# A nanobody against a rhodanese domain

An aspartate sits on one of the target's helices, offering hydrogen bonds through both its side chain and its backbone, and our starting nanobody uses both. The target is a rhodanese domain-containing protein from Hyphomonadaceae. Every structure and outcome here comes from computation, and none from measurement.

The target sequence: MGLFDKLFGGSSRPAIPQIDPADANDRVRKKQLILVDVRTESEWESGIPKGAHTVTLGDPRMVDTIYGFMKEDASAPVAVICRSGMRSGRAAKLLAGAGFTDVSNVRGGMMAWTAANLPVKQYRK

The starting nanobody: QVQLVESGGALVQPGGSLRLSCAASGFLFSNFLTRWYRQAPGKEREWVAGMFAVEGRTSYEDSVKGRFTISRDDARNTVYLQMNSLKPEDTAVYYCNVQALEDYWGQGTQVTVSS

Here is the predicted structure of the unmutated complex.
Amino acid sequence: MGLFDKLFGGSSRPAIPQIDPADANDRVRKKQLILVDVRTESEWESGIPKGAHTVTLGDPRMVDTIYGFMKEDASAPVAVICRSGMRSGRAAKLLAGAGFTDVSNVRGGMMAWTAANLPVKQYRK
Amino acid sequence: QVQLVESGGALVQPGGSLRLSCAASGFLFSNFLTRWYRQAPGKEREWVAGMFAVEGRTSYEDSVKGRFTISRDDARNTVYLQMNSLKPEDTAVYYCNVQALEDYWGQGTQVTVSS
């Protein structure tokens, strides 16, 4: 009896694991984690995490788009990042509810990412 | 704004079939967990069926397994509940639900199974 039955028949949602920025960066570099920046496009213009994909929280195709980043494997590890962790926490809950089974939120968002001097790249539309 | 509108509820005889529809505006069903609930008079609302957005995984309450089928038409942005071999105990108001950051509900559609 897994999380699947609770999401369909239960009323509670599971807590979303937090991942520290340095750990997320290491796993992205090793191709062991898909990282998605869910901020707005104007925020991406100041830089996104190196190796990250982009789709804004609230995009009507966010789940479809992220599923594509994961090569249509809902069990693949995925982490979401926003500025502080608030929006990405909401995004992570939506992904878990949509059927993704290994979803994490990046603790402290881009604020923590940049404070840790982790790599950033230019957003290209 | 999110809106869910159920339709297809009717009076049918035992053993009959109905297909309920849930049309949405303001979001895409392909991105959210979708569920059907029902509420019989004097009873609490109960879960009937559900479908994950990705990979189309479904699950059903035991009493409807093999008789009811949830499905989705992404081109029409509509979710269905096909109800076969209907019994008097299936009489209820049926509700479409979408689990987003908050739950969204339609107004319900009445199904009555009676001779």

Numbering is sequential along each chain, rather than by an antibody scheme. Our aspartate is the target's Asp64, met by the binder's CDR1 loop. CDR2 lies over the target's Ala98 and Gly99, and CDR3 reaches its Leu94 and Arg13. Each candidate carries mutations to the incumbent, the best design so far, and is compared with it.

## The polar contacts and the target's Phe8

We begin with Arg35 to Phe in CDR1 and Glu55 to Val in CDR2. Arg35 hydrogen-bonds to the backbone of the target's Leu7 and rests on its Phe8, while Glu55 bonds to the target's Tyr67 and Ala74 backbone. Predicted affinity is far lower. No reliable pose emerges, so we cannot read new contacts, but neither replacement side chain can make those bonds.

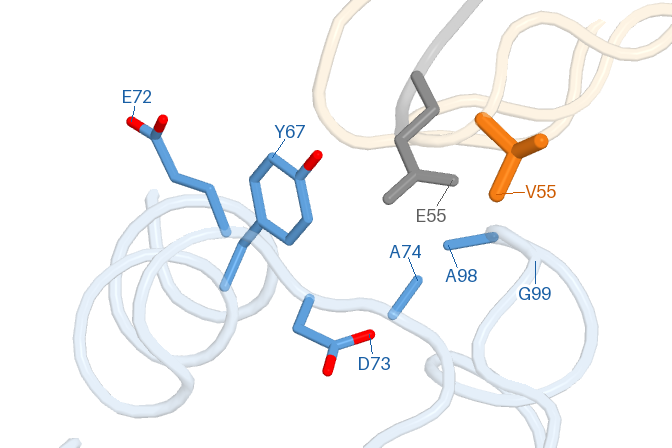
Glu55 to Val near the target's Tyr67, Asp73 and Ala74, with the old side chain gray, the new one orange and target residues blue. These views use one predicted model apiece and draw its polar contacts as dashes; only those that persist from model to model count as bonds in the text.

Next come Asn31 to Leu in CDR1 and Gly50 to Ser in CDR2. Asn31 hydrogen-bonds to the target's Asp64 side chain and the backbone of Pro60, Val63 and Asp64; Gly50 grazes the target's Phe8. The pair is predicted to impair binding severely, and the placement is uncertain. Leucine is close to asparagine in size but lacks its amide, a plausible cost against such polar partners.

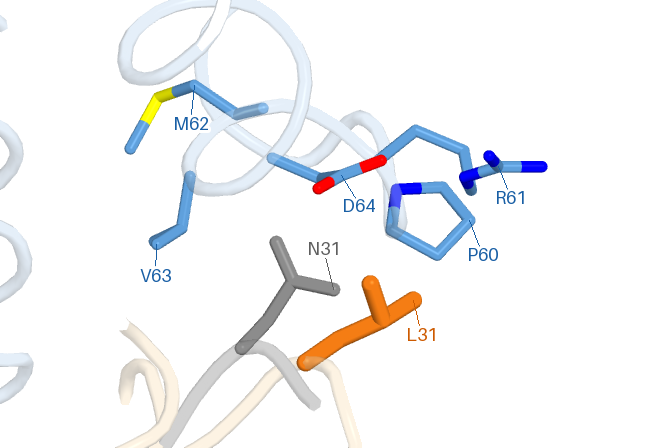
Asn31 to Leu beside the target's Pro60, Val63 and Asp64.

Now take Leu33 to Tyr in CDR1, with Thr58 to Asn in CDR2. Leu33 leans on the target's Phe8, and Thr58 only brushes its Phe4. Predicted affinity falls a long way. Without a dependable pose, we can only suspect that tyrosine fits poorly in the leucine's place.

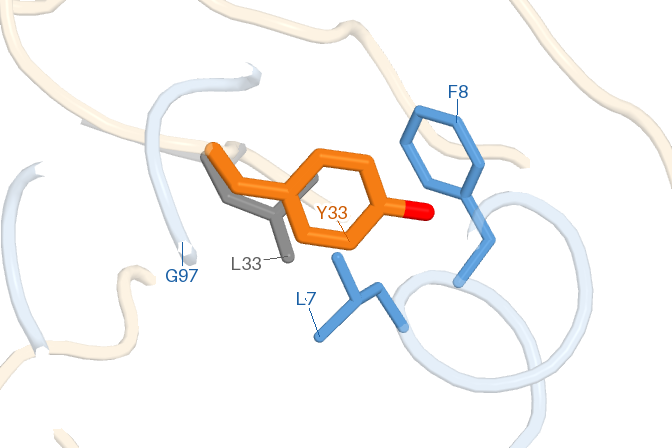
Leu33 to Tyr, overlaid on the incumbent's pose, with the target's Leu7, Phe8 and Gly97.

Asn31 to Leu returns, this time with Ser59 to Val. Asn31 has its bonds around the target's Asp64, and Ser59, in CDR2, sits against the target's Phe4 and Phe8. This candidate's predicted affinity is lower, and its pose is unresolved. Both leucine candidates lose ground, which casts suspicion on the missing amide without isolating it.

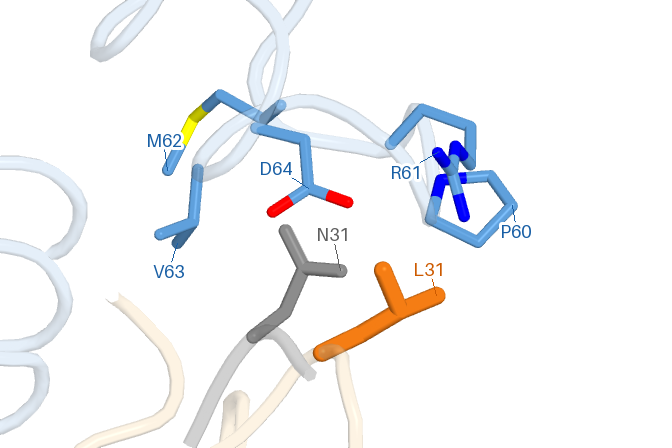
Asn31 to Leu with the target's Pro60 through Asp64.

## CDR3 and its neighbors

What about Asn31 to Gly together with Asp103 to Phe? Asn31 supplies the bonds around the target's Asp64, and Asp103, in CDR3, forms a salt bridge with the target's Arg13. Binding is predicted to be much weaker, with no convincing arrangement of the chains. Glycine has no side chain and phenylalanine no charge, so two separate polar attachments are probably lost.

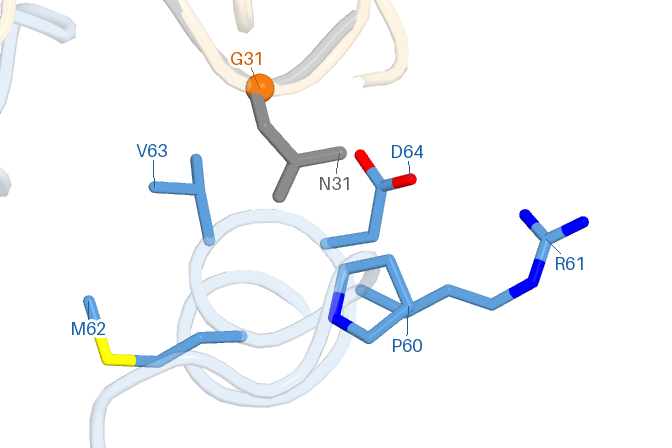
Asn31 to Gly, placed on the incumbent's pose, near the target's Pro60, Val63 and Asp64.

The next candidate combines Arg57 to Lys in CDR2 with Leu101 to Ser in CDR3. Arg57 bonds to the backbone of the target's Gly99; Leu101 lies against the target's Arg90 and Leu94. Predicted affinity drops sharply, and the pose is in doubt. Serine offers little nonpolar surface, and lysine keeps arginine's charge without its bonding geometry. Either could matter.

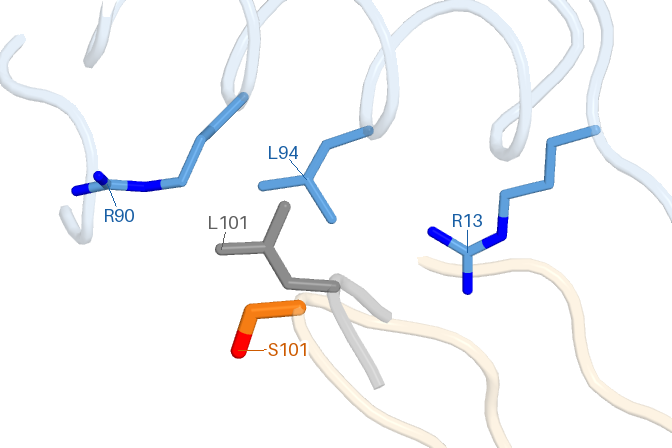
Leu101 to Ser, superimposed on the incumbent's pose, with the target's Arg13, Arg90 and Leu94.

In CDR1, consider Phe32 to Tyr and Arg35 to Ala. Phe32 contacts the target's Leu94, and Arg35 its Leu7 and Phe8. Predicted affinity is essentially unchanged, so the incumbent stays. The binder shifts: Tyr32 just skims Leu94, and Ala35 has no lasting contact. The binder's Trp47 gains the target's Lys6, while Leu33 and part of CDR3 lose their hold on the target's Phe8 and Arg13, respectively. Arg35 appears dispensable, at least in this pairing.

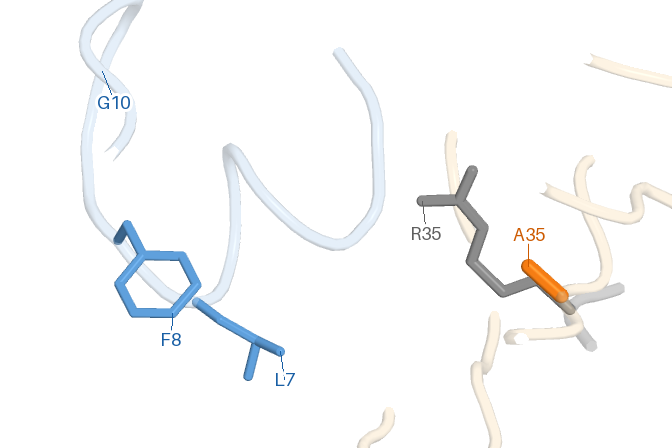
Arg35 to Ala near the target's Leu7, Phe8 and Gly10.

Then we have Gly50 to Lys and Gln99 to Arg. Gly50 is at the fringe of the target's Phe8, and the binder's Gln99, in CDR3, lies against the target's Arg13. These mutations are predicted to impair binding heavily. No trustworthy pose shows why, though arginine may repel Arg13, and lysine needs room that glycine does not.

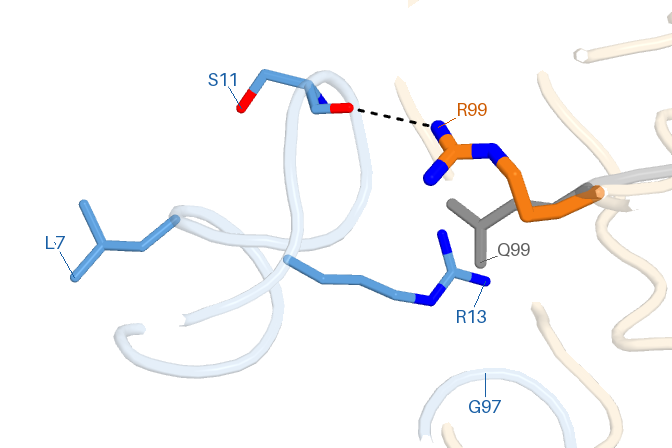
Gln99 to Arg with the target's Leu7, Ser11, Arg13 and Gly97.

## The patch around the target's Leu94 and Ala98

Here Phe32 to Tyr is paired with Phe52 to His. Phe32 rests on the target's Leu94, while Phe52, in CDR2, spreads across the target's Phe4, Leu7, Phe8 and Gly97 through Gly99. Predicted affinity is higher, and both mutations enter the new incumbent. Tyr32 keeps Leu94, and His52 covers a narrower patch of Phe8, Ala98 and Gly99. A smaller, more polar ring may suit the backbone there, but the contacts do not establish that, and neither mutation is tested alone.

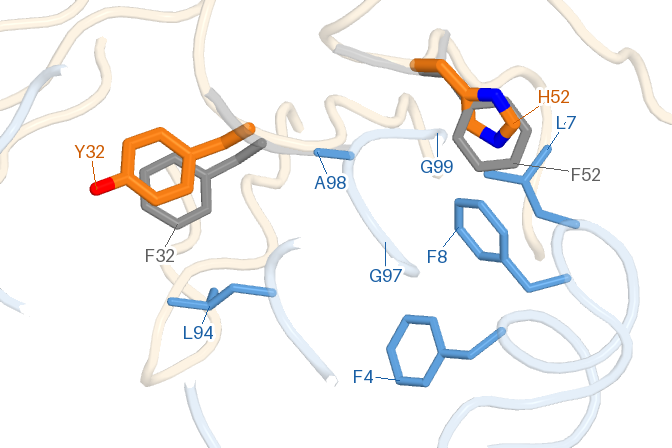
Phe52 to His and Phe32 to Tyr among the target's Phe8, Leu94, Ala98 and Gly99.

## Along CDR1 and the rim of the site

On this background we try Asn31 to Pro and Arg57 to Gly. Asn31 still bonds to the target's Val63 and Asp64, whereas Arg57 now only grazes the target's Gly99 and Thr101. The result is a far lower predicted affinity and no settled pose. Proline cannot donate a hydrogen bond and constrains the loop, while glycine may loosen CDR2.

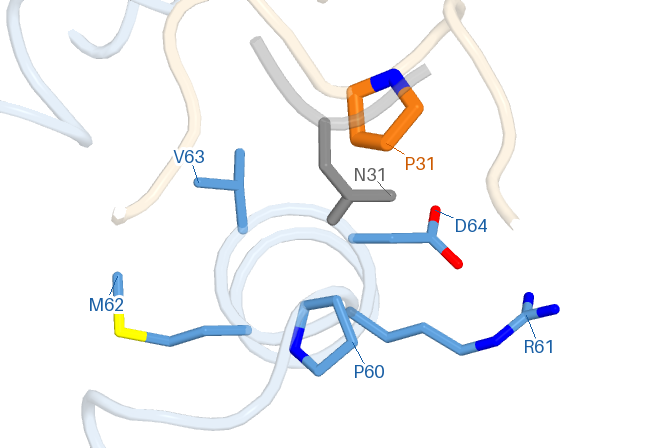
Asn31 to Pro facing the target's Arg61, Val63 and Asp64.

Ser30 to Phe, in CDR1, comes with Gln99 to Asp. Both original residues make faint contacts, Ser30 with the target's Val63 and Asp64, and Gln99 with its Leu94 and Gly97. Predicted binding weakens greatly, and the binder has no clear placement. Such light contacts do not explain the loss; added bulk or an ill-placed charge might.

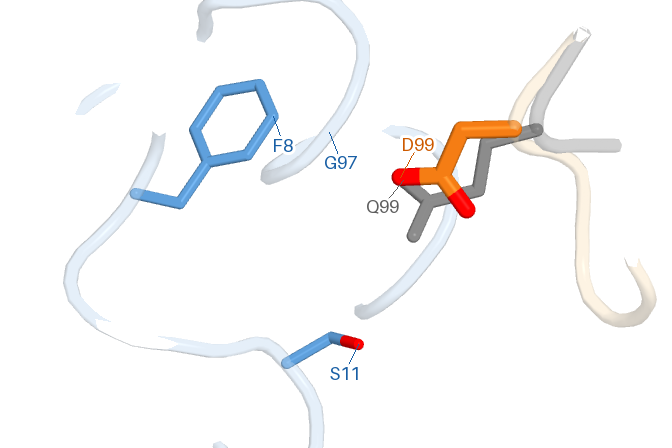
Gln99 to Asp, mapped onto the incumbent's pose, with the target's Phe8, Ser11 and Gly97.

Staying in CDR1, we take Ser30 to Tyr and Leu33 to Ile. Ser30 brushes the target's Val63 and Asp64, and Leu33 nestles against its Leu7 and Phe8. Predicted affinity is much lower, with the pose undetermined. A large ring at position 30 may crowd the helix, or isoleucine's branch near the backbone may spoil the fit at 33.

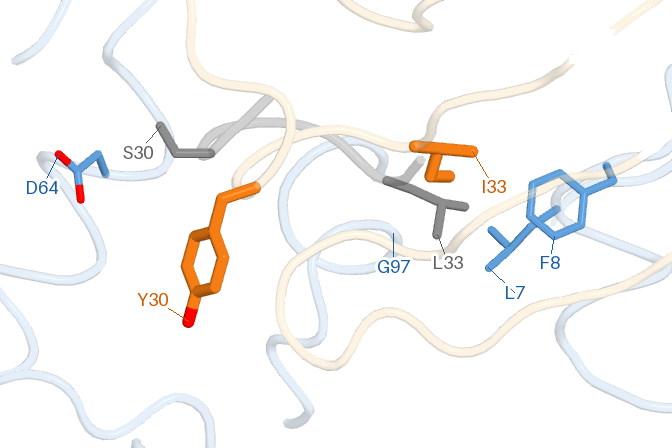
Leu33 to Ile and Ser30 to Tyr with the target's Leu7, Phe8, Asp64 and Gly97.

Now for Leu28 to Tyr, in CDR1, and Glu55 to Arg. Leu28 lies along the target's Arg61; Glu55 bonds to the target's Tyr67 and Ala74 but sits near the like charge of its Asp73. The combination is predicted to impair binding substantially, and gives no credible pose. Arginine could complement Asp73 in principle, but it may forfeit the glutamate's bonds, and the tyrosine could also be responsible.

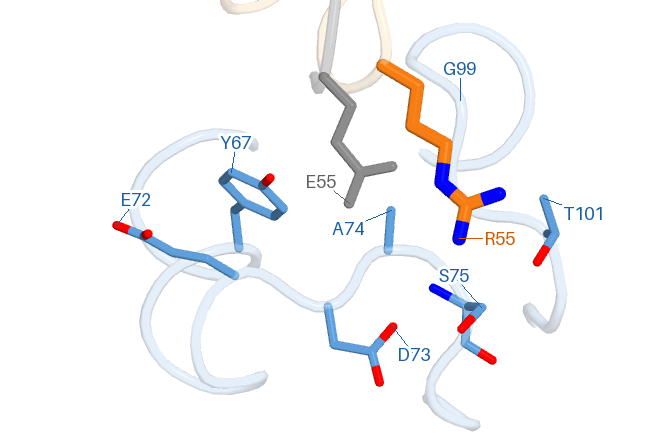
Glu55 to Arg near the target's Tyr67, Glu72, Asp73 and Ala74.

The next mutations are Asn31 to Gln and Arg35 to Asn. Asn31 touches the target's Arg61 and bonds to its Val63 and Asp64, while Arg35 by now scarcely reaches the target's Leu7. The pair is predicted to improve binding, and both are carried forward. Gln31 keeps the same partners and bonds, and Asn35 grazes the target's Leu3. The binder's Leu33 gains the target's Phe4, and Trp47 its Gly2; His52 leaves the target's Phe8, and Glu55 is no longer close to its Asp73. Keeping the amide probably preserves the attachment at Asp64, while the gain may come from these rearrangements, which we cannot assign to either mutation.

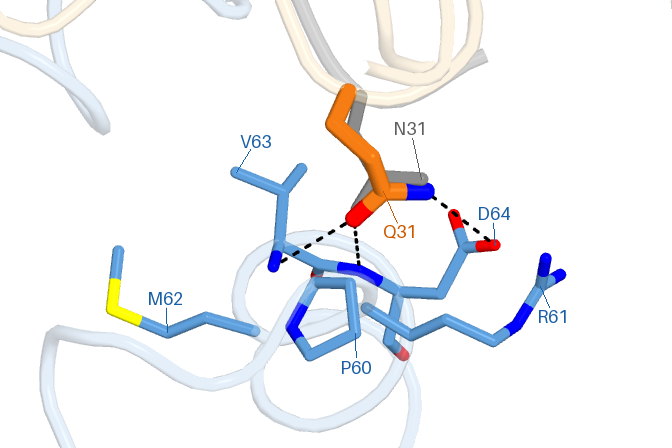
Asn31 to Gln beside the target's Arg61, Val63 and Asp64.

## The target's Arg61 and Asp64, and the CDR2 ring

From this incumbent we make Ser30 to Arg and His52 to Ala. Ser30 lightly touches the target's Asp64, and His52 covers its Leu7, Ala98 and Gly99. Predicted affinity goes down. The pose shifts, with Arg30 forming a salt bridge to Asp64 and Ala52 contacting the target's Phe4 instead of the histidine's partners. The binder's Leu33 also loses the target's Phe4 and Gly97. The lost packing may outweigh the new charge pair.

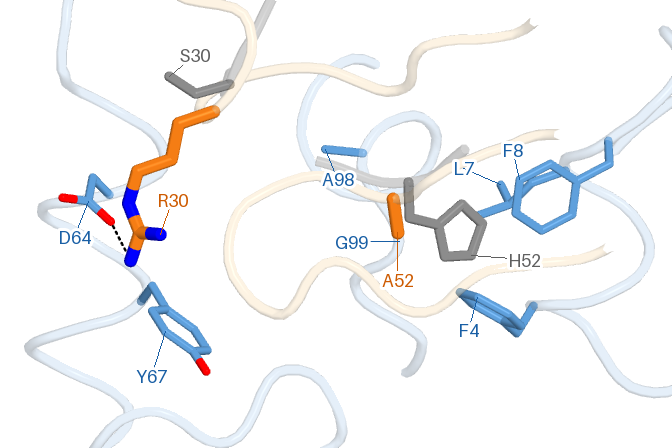
His52 to Ala and Ser30 to Arg with the target's Phe4, Leu7, Asp64, Ala98 and Gly99.

Another candidate joins His52 to Ala with Leu28 to Asp. His52 lies over the target's Leu7, Ala98 and Gly99, and Leu28 against its Arg61. These mutations are predicted to impair binding. Asp28 makes a salt bridge with Arg61, Ala52 again meets the target's Phe4, and the binder's Trp47 trades the target's Gly2 and Leu3 for Phe8 and Gly9. Both Ala52 candidates decline despite a new salt bridge, suggesting that the ring matters.

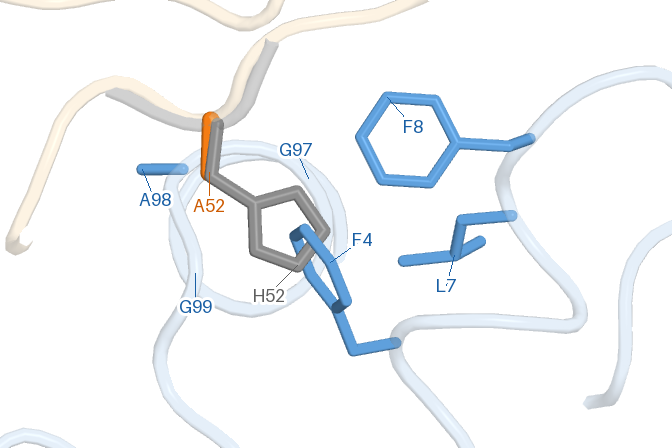
His52 to Ala among the target's Phe4, Leu7, Ala98 and Gly99.

Leu28 to Asp is also paired with Gln31 to Asn. Leu28 contacts the target's Arg61, as does Gln31, which also bonds to the target's Val63 and Asp64. Predicted affinity is far lower. The binder moves, and Asp28 finds no stable partner. Asn31 keeps the hydrogen bonds but misses Arg61, and Tyr32 leaves the target's Leu94. Asparagine holds a pose in earlier incumbents, so the trouble may be losing both contacts with Arg61 together.

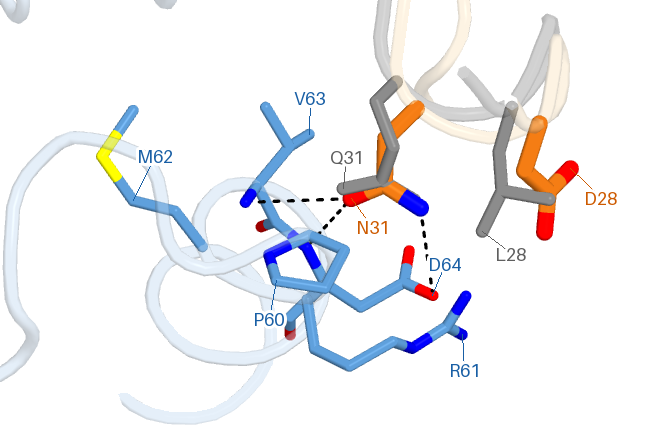
Gln31 to Asn and Leu28 to Asp near the target's Arg61, Val63 and Asp64.

## What this target wants

The best design overall carries Asn31 to Gln, Phe32 to Tyr, Arg35 to Asn and Phe52 to His. Its predicted affinity is far higher than the starting nanobody's, and its modelled interface is moderately confident.

Its sequence: QVQLVESGGALVQPGGSLRLSCAASGFLFSQYLTNWYRQAPGKEREWVAGMHAVEGRTSYEDSVKGRFTISRDDARNTVYLQMNSLKPEDTAVYYCNVQALEDYWGQGTQVTVSS

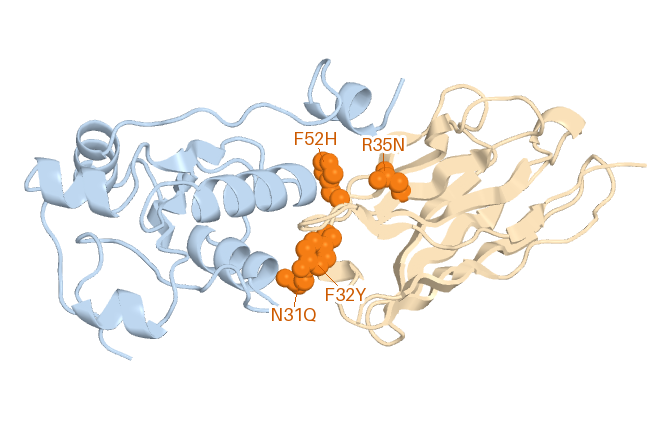
The final complex, with the target pale blue, the binder pale orange and side chains that differ from the start as orange spheres.

Because the mutations come in pairs, our preferences for single positions are inferences. The predictions favor an amide at binder position 31, bonding to the target's Asp64 and Val63 backbone, with Leu28 alongside on the target's Arg61. They favor a ring at 52, histidine in the best design, over the target's Ala98 and Gly99, where the binder's Ala53 and Val54 add backbone bonds to Ala98. Glutamate stays at 55 for the target's Tyr67 and Ala74.

Nonpolar packing comes from the binder's Tyr32 and Leu101 on the target's Leu94, and from Leu33 and Trp47 on the target's N-terminal residues. The binder's Asp103 and Glu61 pair with the target's Arg13 and Lys6, respectively. Position 35 does not seem to need arginine.

The predictions argue against removing the amide at 31, shrinking 52 to alanine, placing large rings at 30 or charges at 99, and giving up established packing for a new salt bridge.